The starting design was an 83-residue minibinder modelled against L-ectoine synthase from Gammaproteobacteria.

Target sequence: MTLLLLSAAISAAPINLEQMVAPSDLDNIKVVPLTSNQDASQFLIYVKKSVPLHIHKEHSEMVYIVDGEGQMQLGDKTFTIKKGDFVKIDENTPHGVKVTSSQPLKVLSTQTPEYFGKDKHRVDNHE

Starting binder sequence: DPFEYIDDYLDRLADFEELGEQAKQAKKLLKEIAKENNMDLRPKGYKLPQDGTLIISLKDAKSGNKYVFTISADAKKAAFEKV

All structures and binding changes described here were computed, and none was measured.

The binder's first strand formed backbone hydrogen bonds with target Leu34 and Ser36, placing binder Tyr46 against target Pro33, Thr35 and Ser36. Its first helix and following loop gathered Tyr9, Arg12, Leu13 and Phe16 around target Phe116. Its second helix reached target Lys30, Pro33 and Met1, and its fourth strand paired with the target's N-terminal strand. This design was the first template, the running best in which swaps were made.

## Candidate 1

With Y46L, the candidate was predicted to bind much more weakly than the template. The binder's tyrosine had lain along target Pro33, Thr35 and Ser36, and leucine yielded no reliable pose. A shorter, branched side chain may have been unable to cover that stretch of strand.

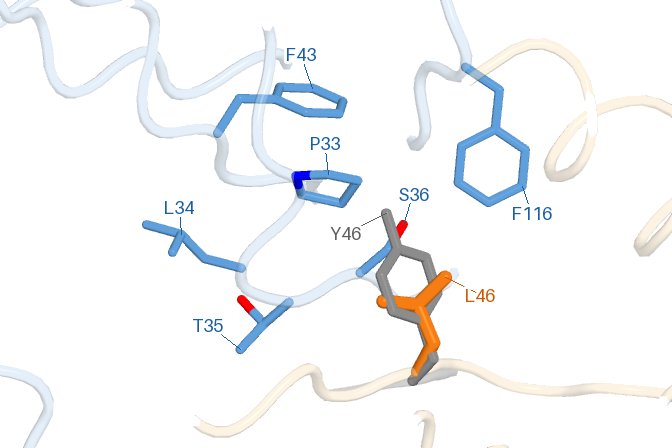
Y46L beside target Pro33, Thr35, Ser36 and Phe43, with the old side chain gray, the new one orange and target residues blue. Each close-up shows one of several predicted models, with close polar atoms joined by dashes; the text goes by what most predictions agree on, which may be fewer bonds.

## Candidate 2

R12V lowered computed binding. Both residues touched target Phe116 from the first helix, and binder Phe3 now reached that ring too, so the contacts did not explain the loss. Valine's low helix propensity may have contributed.

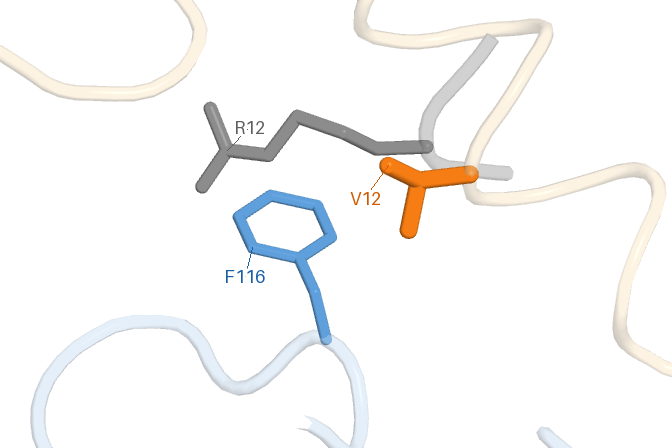
R12V beside target Phe116.

## Candidate 3

The E18W/A78L candidate was predicted to bind more weakly. In the binder's second helix, Trp18 met target Pro33 but gave up glutamate's salt bridge to target Lys30. In the fourth strand, Leu78 touched target Met1 and lacked alanine's backbone hydrogen bonds to target Thr2 and Leu4. Either exchange of polar pairing for bulk could have been responsible.

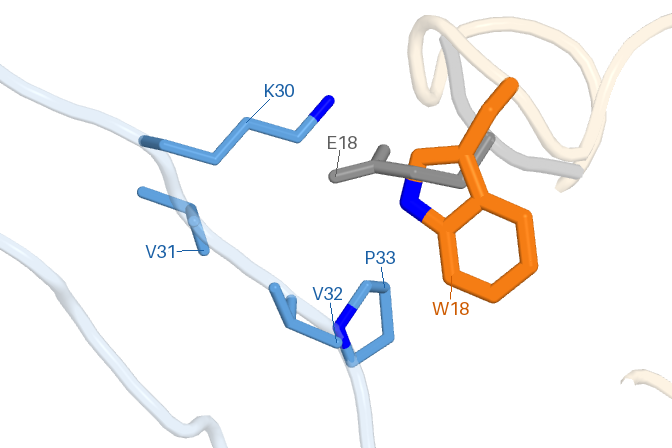
E18W with target Lys30 through Pro33.

## Candidate 4

Computed binding fell sharply with Y9T/F80L, and the binder could not be placed with confidence. Its Tyr9 had hydrogen-bonded to target Glu114 and rested against target Phe116, whereas its fourth-strand Phe80 had only grazed target Leu3 through Leu5. The tyrosine had more interface to lose, but the two effects were not separated.

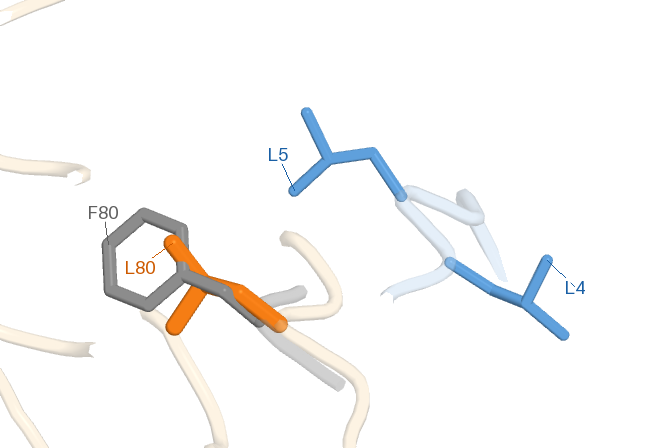
F80L near target Leu4 and Leu5.

## Candidate 5

Much weaker binding was predicted for L19M/K44P/Y46R, which had no dependable pose. Binder Leu19 and Tyr46 had both covered target Pro33, while binder Lys44 had skimmed target Ser36 through Gln38. Losing the tyrosine ring was one plausible cause, and distortion of the first strand by proline was another.

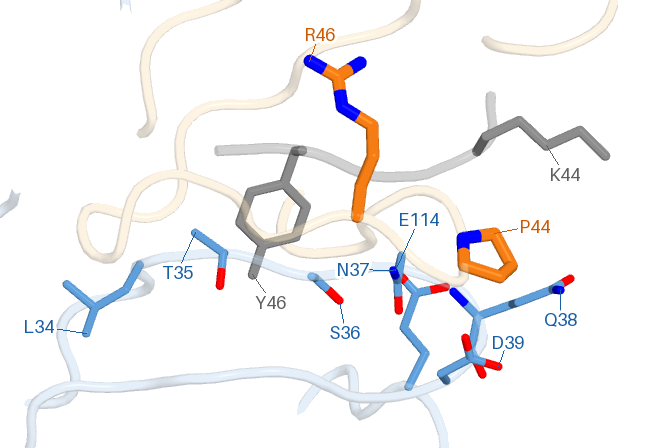
Y46R and K44P laid onto the template's pose, near target Leu34 through Asp39 and Glu114.

## Candidate 6

For R12F/L29I, computed binding went down. Binder Phe12 still met target Phe116, as did binder Phe3, but Ile29 in the second helix lost leucine's contact with target Met1. Binder Tyr9 also stopped packing against target Glu114, and binder Asp15 lost its salt bridge to target Lys118, suggesting that the first helix sat less well.

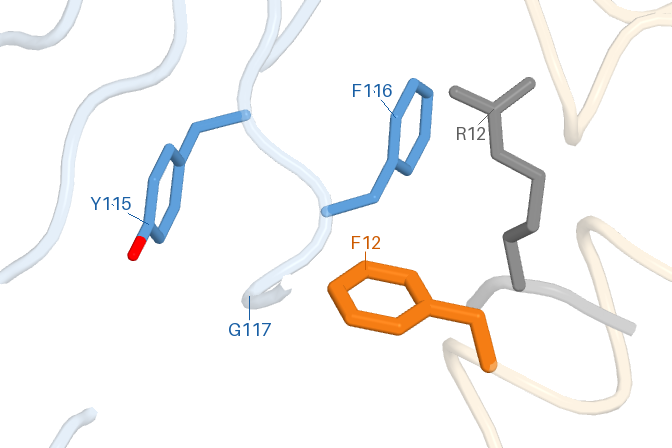
R12F with target Tyr115, Phe116 and Gly117.

## Candidate 7

The single swap Y9N gave weaker predicted binding. Asparagine, probably too short, kept neither of tyrosine's contacts with target Glu114 and Phe116. Elsewhere, the salt bridges to target Lys118 and Lys30 disappeared and binder Phe16 left target Pro33, although binder Glu18 gained a contact with target Val31.

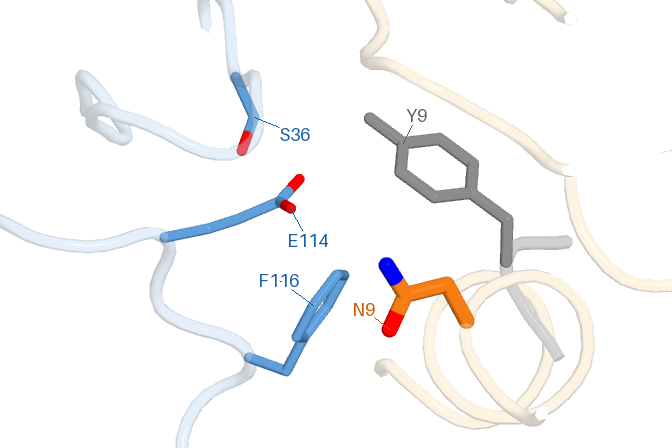
Y9N with target Ser36, Glu114 and Phe116.

## Candidate 8

K44S/E81V left computed binding essentially unchanged and was not kept. Binder Ser44, like the lysine, only brushed target Ser36 through Gln38. In the fourth strand, Val81 lost glutamate's hydrogen bond to the backbone of target Ala8 and most of its contact with target Leu6, so these interactions appeared to contribute little.

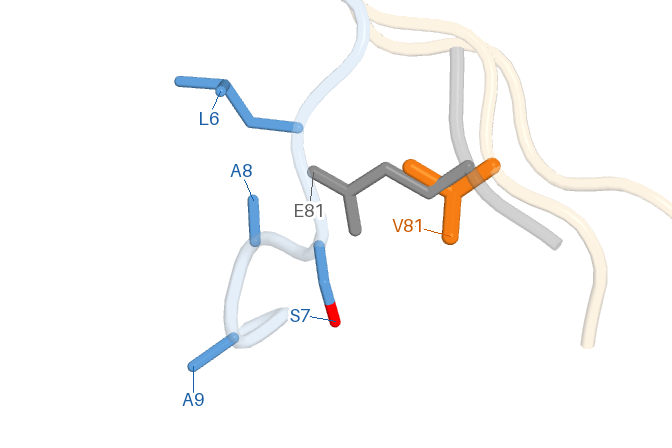
E81V alongside target Leu6 through Ala9.

## Candidate 9

The R12K candidate was predicted to bind more tightly and became the template. Lysine kept both arginine's positive charge and its contact with target Phe116, leaving no clear explanation in the contacts. Its slender, flexible chain may have fitted beside the ring better than arginine's broad tip or valine's branch.

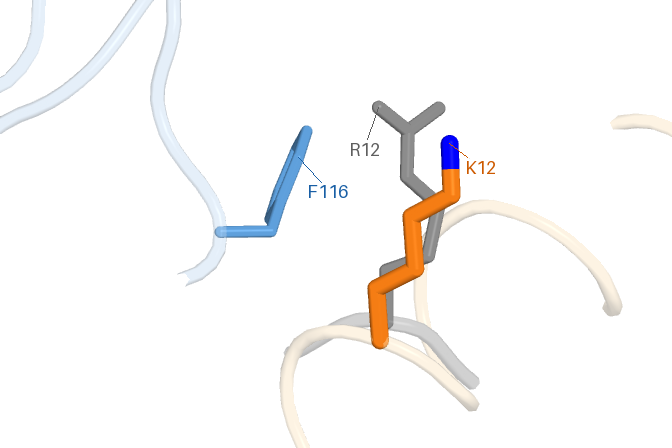
R12K beside target Phe116.

## Candidate 10

Y46N sent computed binding down steeply, and no trustworthy pose emerged. A small polar amide presumably could not replace the broad surface that tyrosine had laid against target Pro33, Thr35 and Ser36.

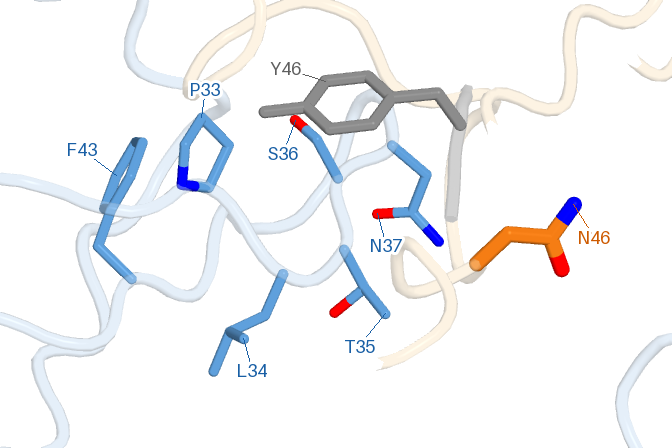
Y46N laid onto the template's pose, with target Pro33 through Asn37 and Phe43.

## Candidate 11

With F16Q/K77Y, predicted binding stayed about level, and the template was retained. Binder Gln16 kept target Phe116 but lost phenylalanine's contacts with target Pro33 and Phe43. Fourth-strand Tyr77 lost lysine's faint touch on the target's N-terminus. Binder Glu17 and Gln25 also parted from target Lys30 and Met1, respectively. Why these losses cost so little was unclear.

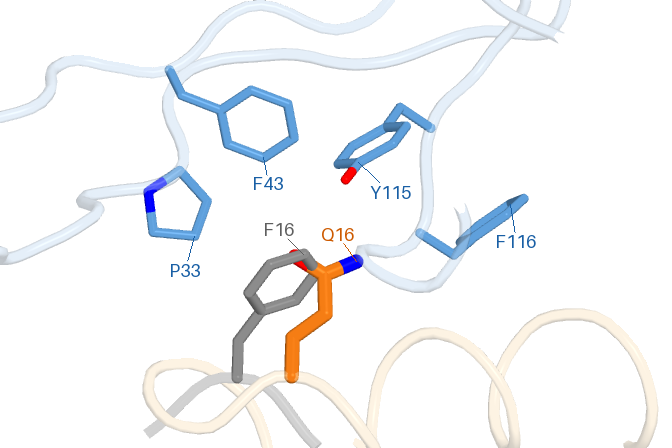
F16Q among target Pro33, Phe43, Tyr115 and Phe116.

## Candidate 12

Computed binding went up with E18Q/E32K/K47F, and all three swaps joined Lys12 in the template. Binder Gln18 replaced the salt bridge to target Lys30 with a hydrogen bond and stayed against target Pro33. In the first strand, Lys47 had touched target Ser11 and Thr35 and hydrogen-bonded to the Ser11 backbone; Phe47 instead rested on target Ser11 and Ile15, the latter a natural hydrophobic partner. Binder position 32 made no lasting target contact either way.

Binder Tyr46 gained a backbone hydrogen bond to target Thr35, while the second helix lost contact with target Met1. No single swap could be credited.

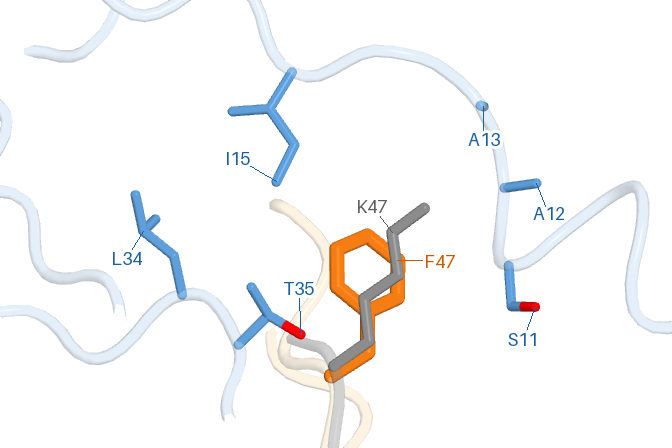
K47F with target Ser11, Ile15, Leu34 and Thr35.

## Candidate 13

The K12L/E17Q candidate was predicted to bind far more weakly, and its placement was uncertain. In the template, binder Lys12 had lain against target Phe116 and second-helix Glu17 had formed a salt bridge with target Lys30. Both swaps removed a charge, and either could have mattered.

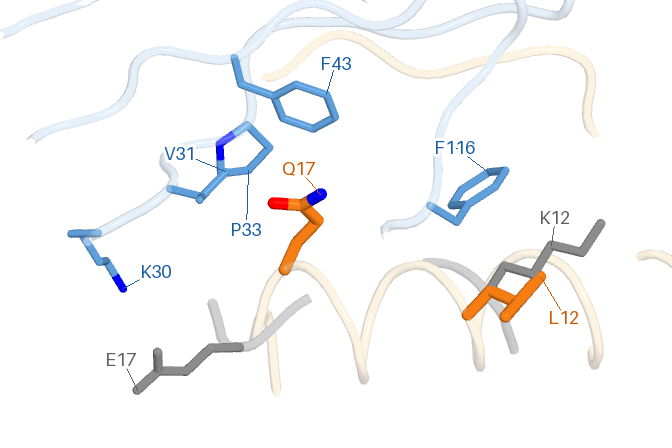
E17Q and K12L with target Lys30, Pro33, Phe43 and Phe116.

## Candidate 14

K12R/Y46F reduced computed binding. Binder Arg12 still touched target Phe116, and binder Phe46 kept all of tyrosine's contacts while also reaching that ring. Because the arginine reversed an earlier gain, the decline could not be assigned to the missing tyrosine hydroxyl.

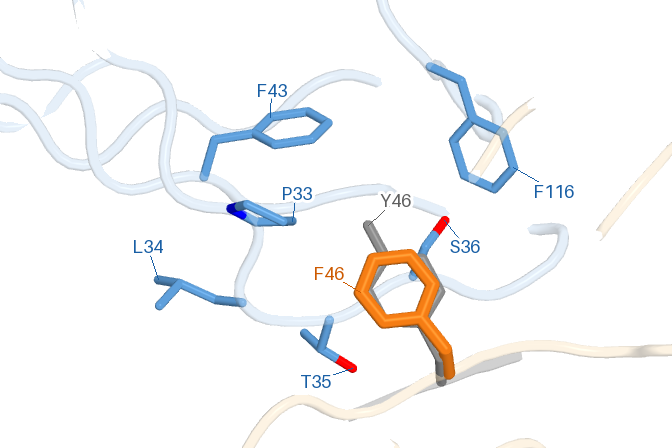
Y46F with target Pro33 through Ser36, Phe43 and Phe116.

## Candidate 15

Y46E caused a large drop in computed binding. Binder Glu46 kept the backbone hydrogen bonds but no longer packed against target Pro33 or Thr35, and its negative charge lay near target Glu114, where repulsion was likely. Binder Tyr9, Leu13 and Leu19 also lost packing against target Glu114, Phe116 and Pro33, respectively.

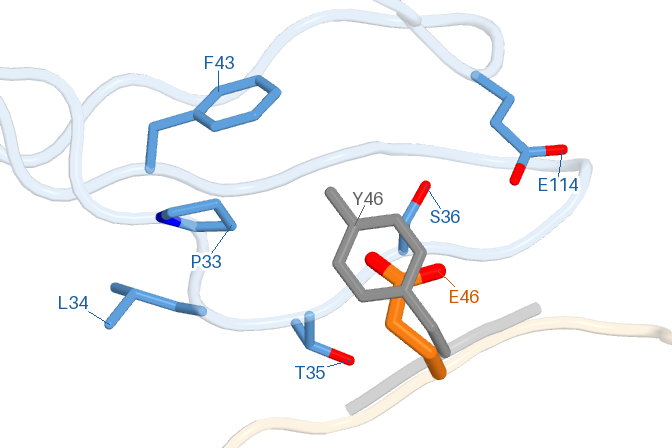
Y46E with target Pro33 through Ser36, Phe43 and Glu114.

## Candidate 16

Carrying F16M/Y46Q/A78V, the candidate was predicted to bind much more weakly, and its pose shifted. Binder Met16 retained only target Phe116, binder Gln46 kept its backbone bonds but packed only against target Ser36, and binder position 78 had no stable contact before or after. Target Pro33 lost binder residues 16, 19 and 46, a plausible cause of the decline. The salt bridge to target Lys118 also broke, though binder Phe47 reached target Thr35.

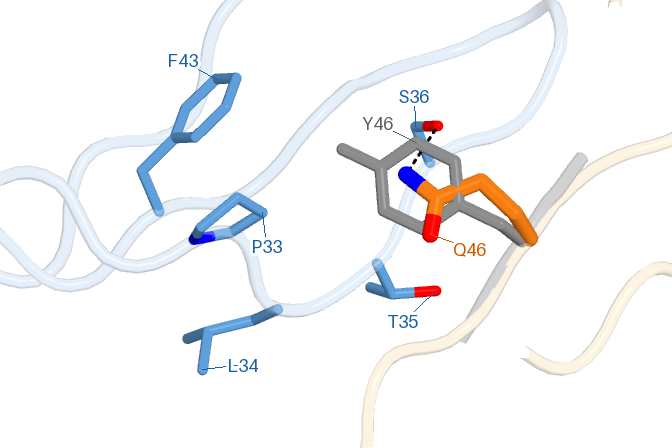
Y46Q with target Pro33 through Ser36 and Phe43.

## Candidate 17

Computed binding went down with Y46M. Binder Met46 preserved the backbone bonds and lay along target Leu34, Thr35 and Ser36 but missed Pro33, while binder Phe16 gained target Val31. A long, unbranched nonpolar chain seemed a partial substitute for the ring, in a way that leucine had not been.

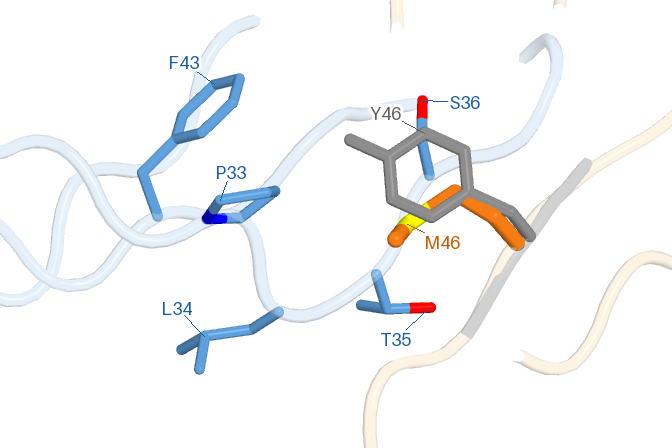
Y46M with target Pro33 through Ser36 and Phe43.

## Candidate 18

Far weaker binding was predicted for E17D/Y46K. The shorter binder Asp17 touched target Pro33 instead of bridging to target Lys30. Binder Lys46 kept the backbone bonds and added a hydrogen bond to target Ser36, but lost all of tyrosine's packing. The first helix also shed contacts with target Glu114, Phe116 and Lys118. The extra polar bond apparently could not compensate.

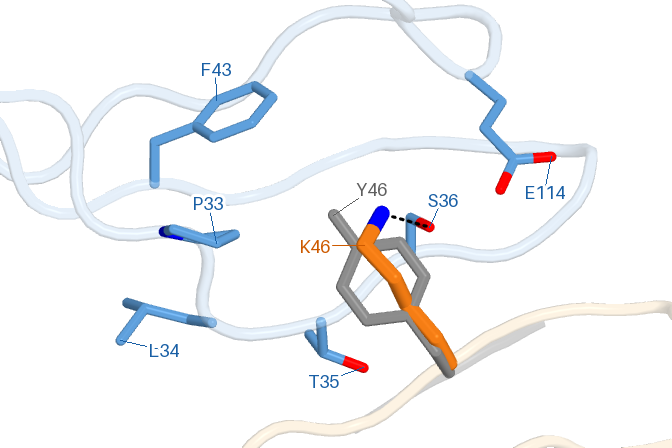
Y46K with target Pro33 through Ser36, Phe43 and Glu114.

## Candidate 19

The M39L/A75L candidate was predicted to bind more tightly, and both swaps were kept. Both lay in binder loops: position 39 still made no sustained target contact, and Leu75 just grazed target Met1, which alanine had not. Binder Gln25 and Leu29 returned to target Met1, and binder Phe16 reached target Gly117. The benefit may have been indirect, through packing within the binder.

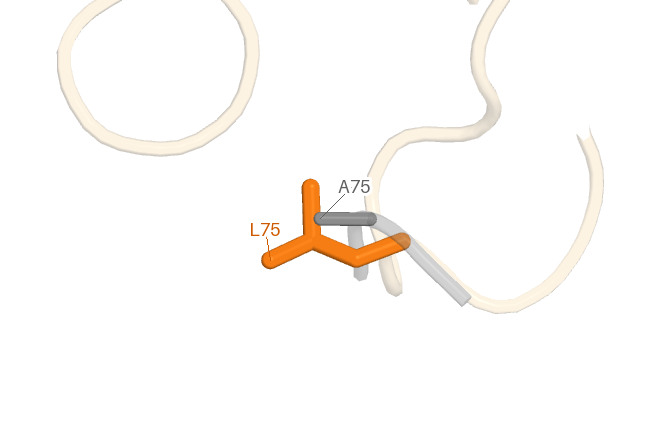
A75L, with no target residue near enough to be drawn.

## Final design

Candidate 19 was the best overall. It carried R12K/E18Q/E32K/M39L/K47F/A75L and was predicted to bind much more tightly than the starting design, with a confidently modelled interface.

Final binder sequence: DPFEYIDDYLDKLADFEQLGEQAKQAKKLLKKIAKENNLDLRPKGYFLPQDGTLIISLKDAKSGNKYVFTISADLKKAAFEKV

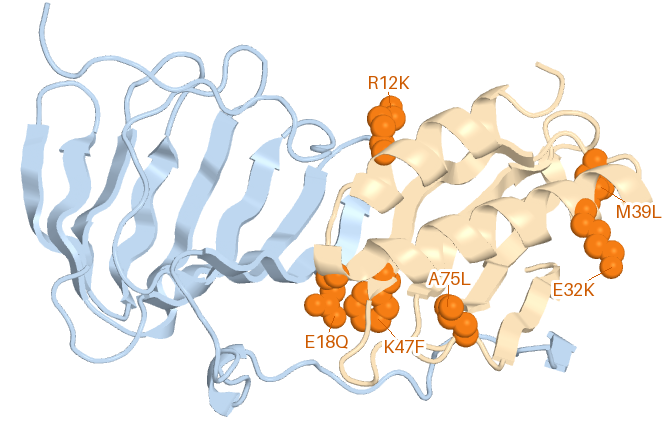
The final complex, with the target pale blue, the binder pale orange and side chains that differ from the start as orange spheres.

The predictions favored a binder strand paired with target Leu34 and Ser36, carrying tyrosine at position 46 to cover target Pro33, Thr35 and Ser36. Backbone pairing alone appeared insufficient. Phenylalanine preserved the contacts but was never tested alone, methionine carried a cost, and every candidate with leucine, an amide or a charge there fared far worse.

Around target Glu114, Phe116 and Lys118, the favored binder helix offered a long aromatic Tyr9, a flexible Lys12, a nonpolar Leu13 and an acidic Asp15, though the last two were never swapped. Near target Lys30, the predictions favored polar partners, binder Glu17 and Gln18, and near target Ile15, a hydrophobic binder Phe47. Support for these three, and for the binder's loop leucines at 39 and 75, came only from combined swaps. Binder positions 16, 44, 77 and 81 each tolerated a change within a paired swap.

The predictions argued against a short polar residue at binder position 9, valine at 12 and, less certainly, larger hydrophobic residues at 12 or 18. Most consistently, they argued against giving up the aromatic ring at 46.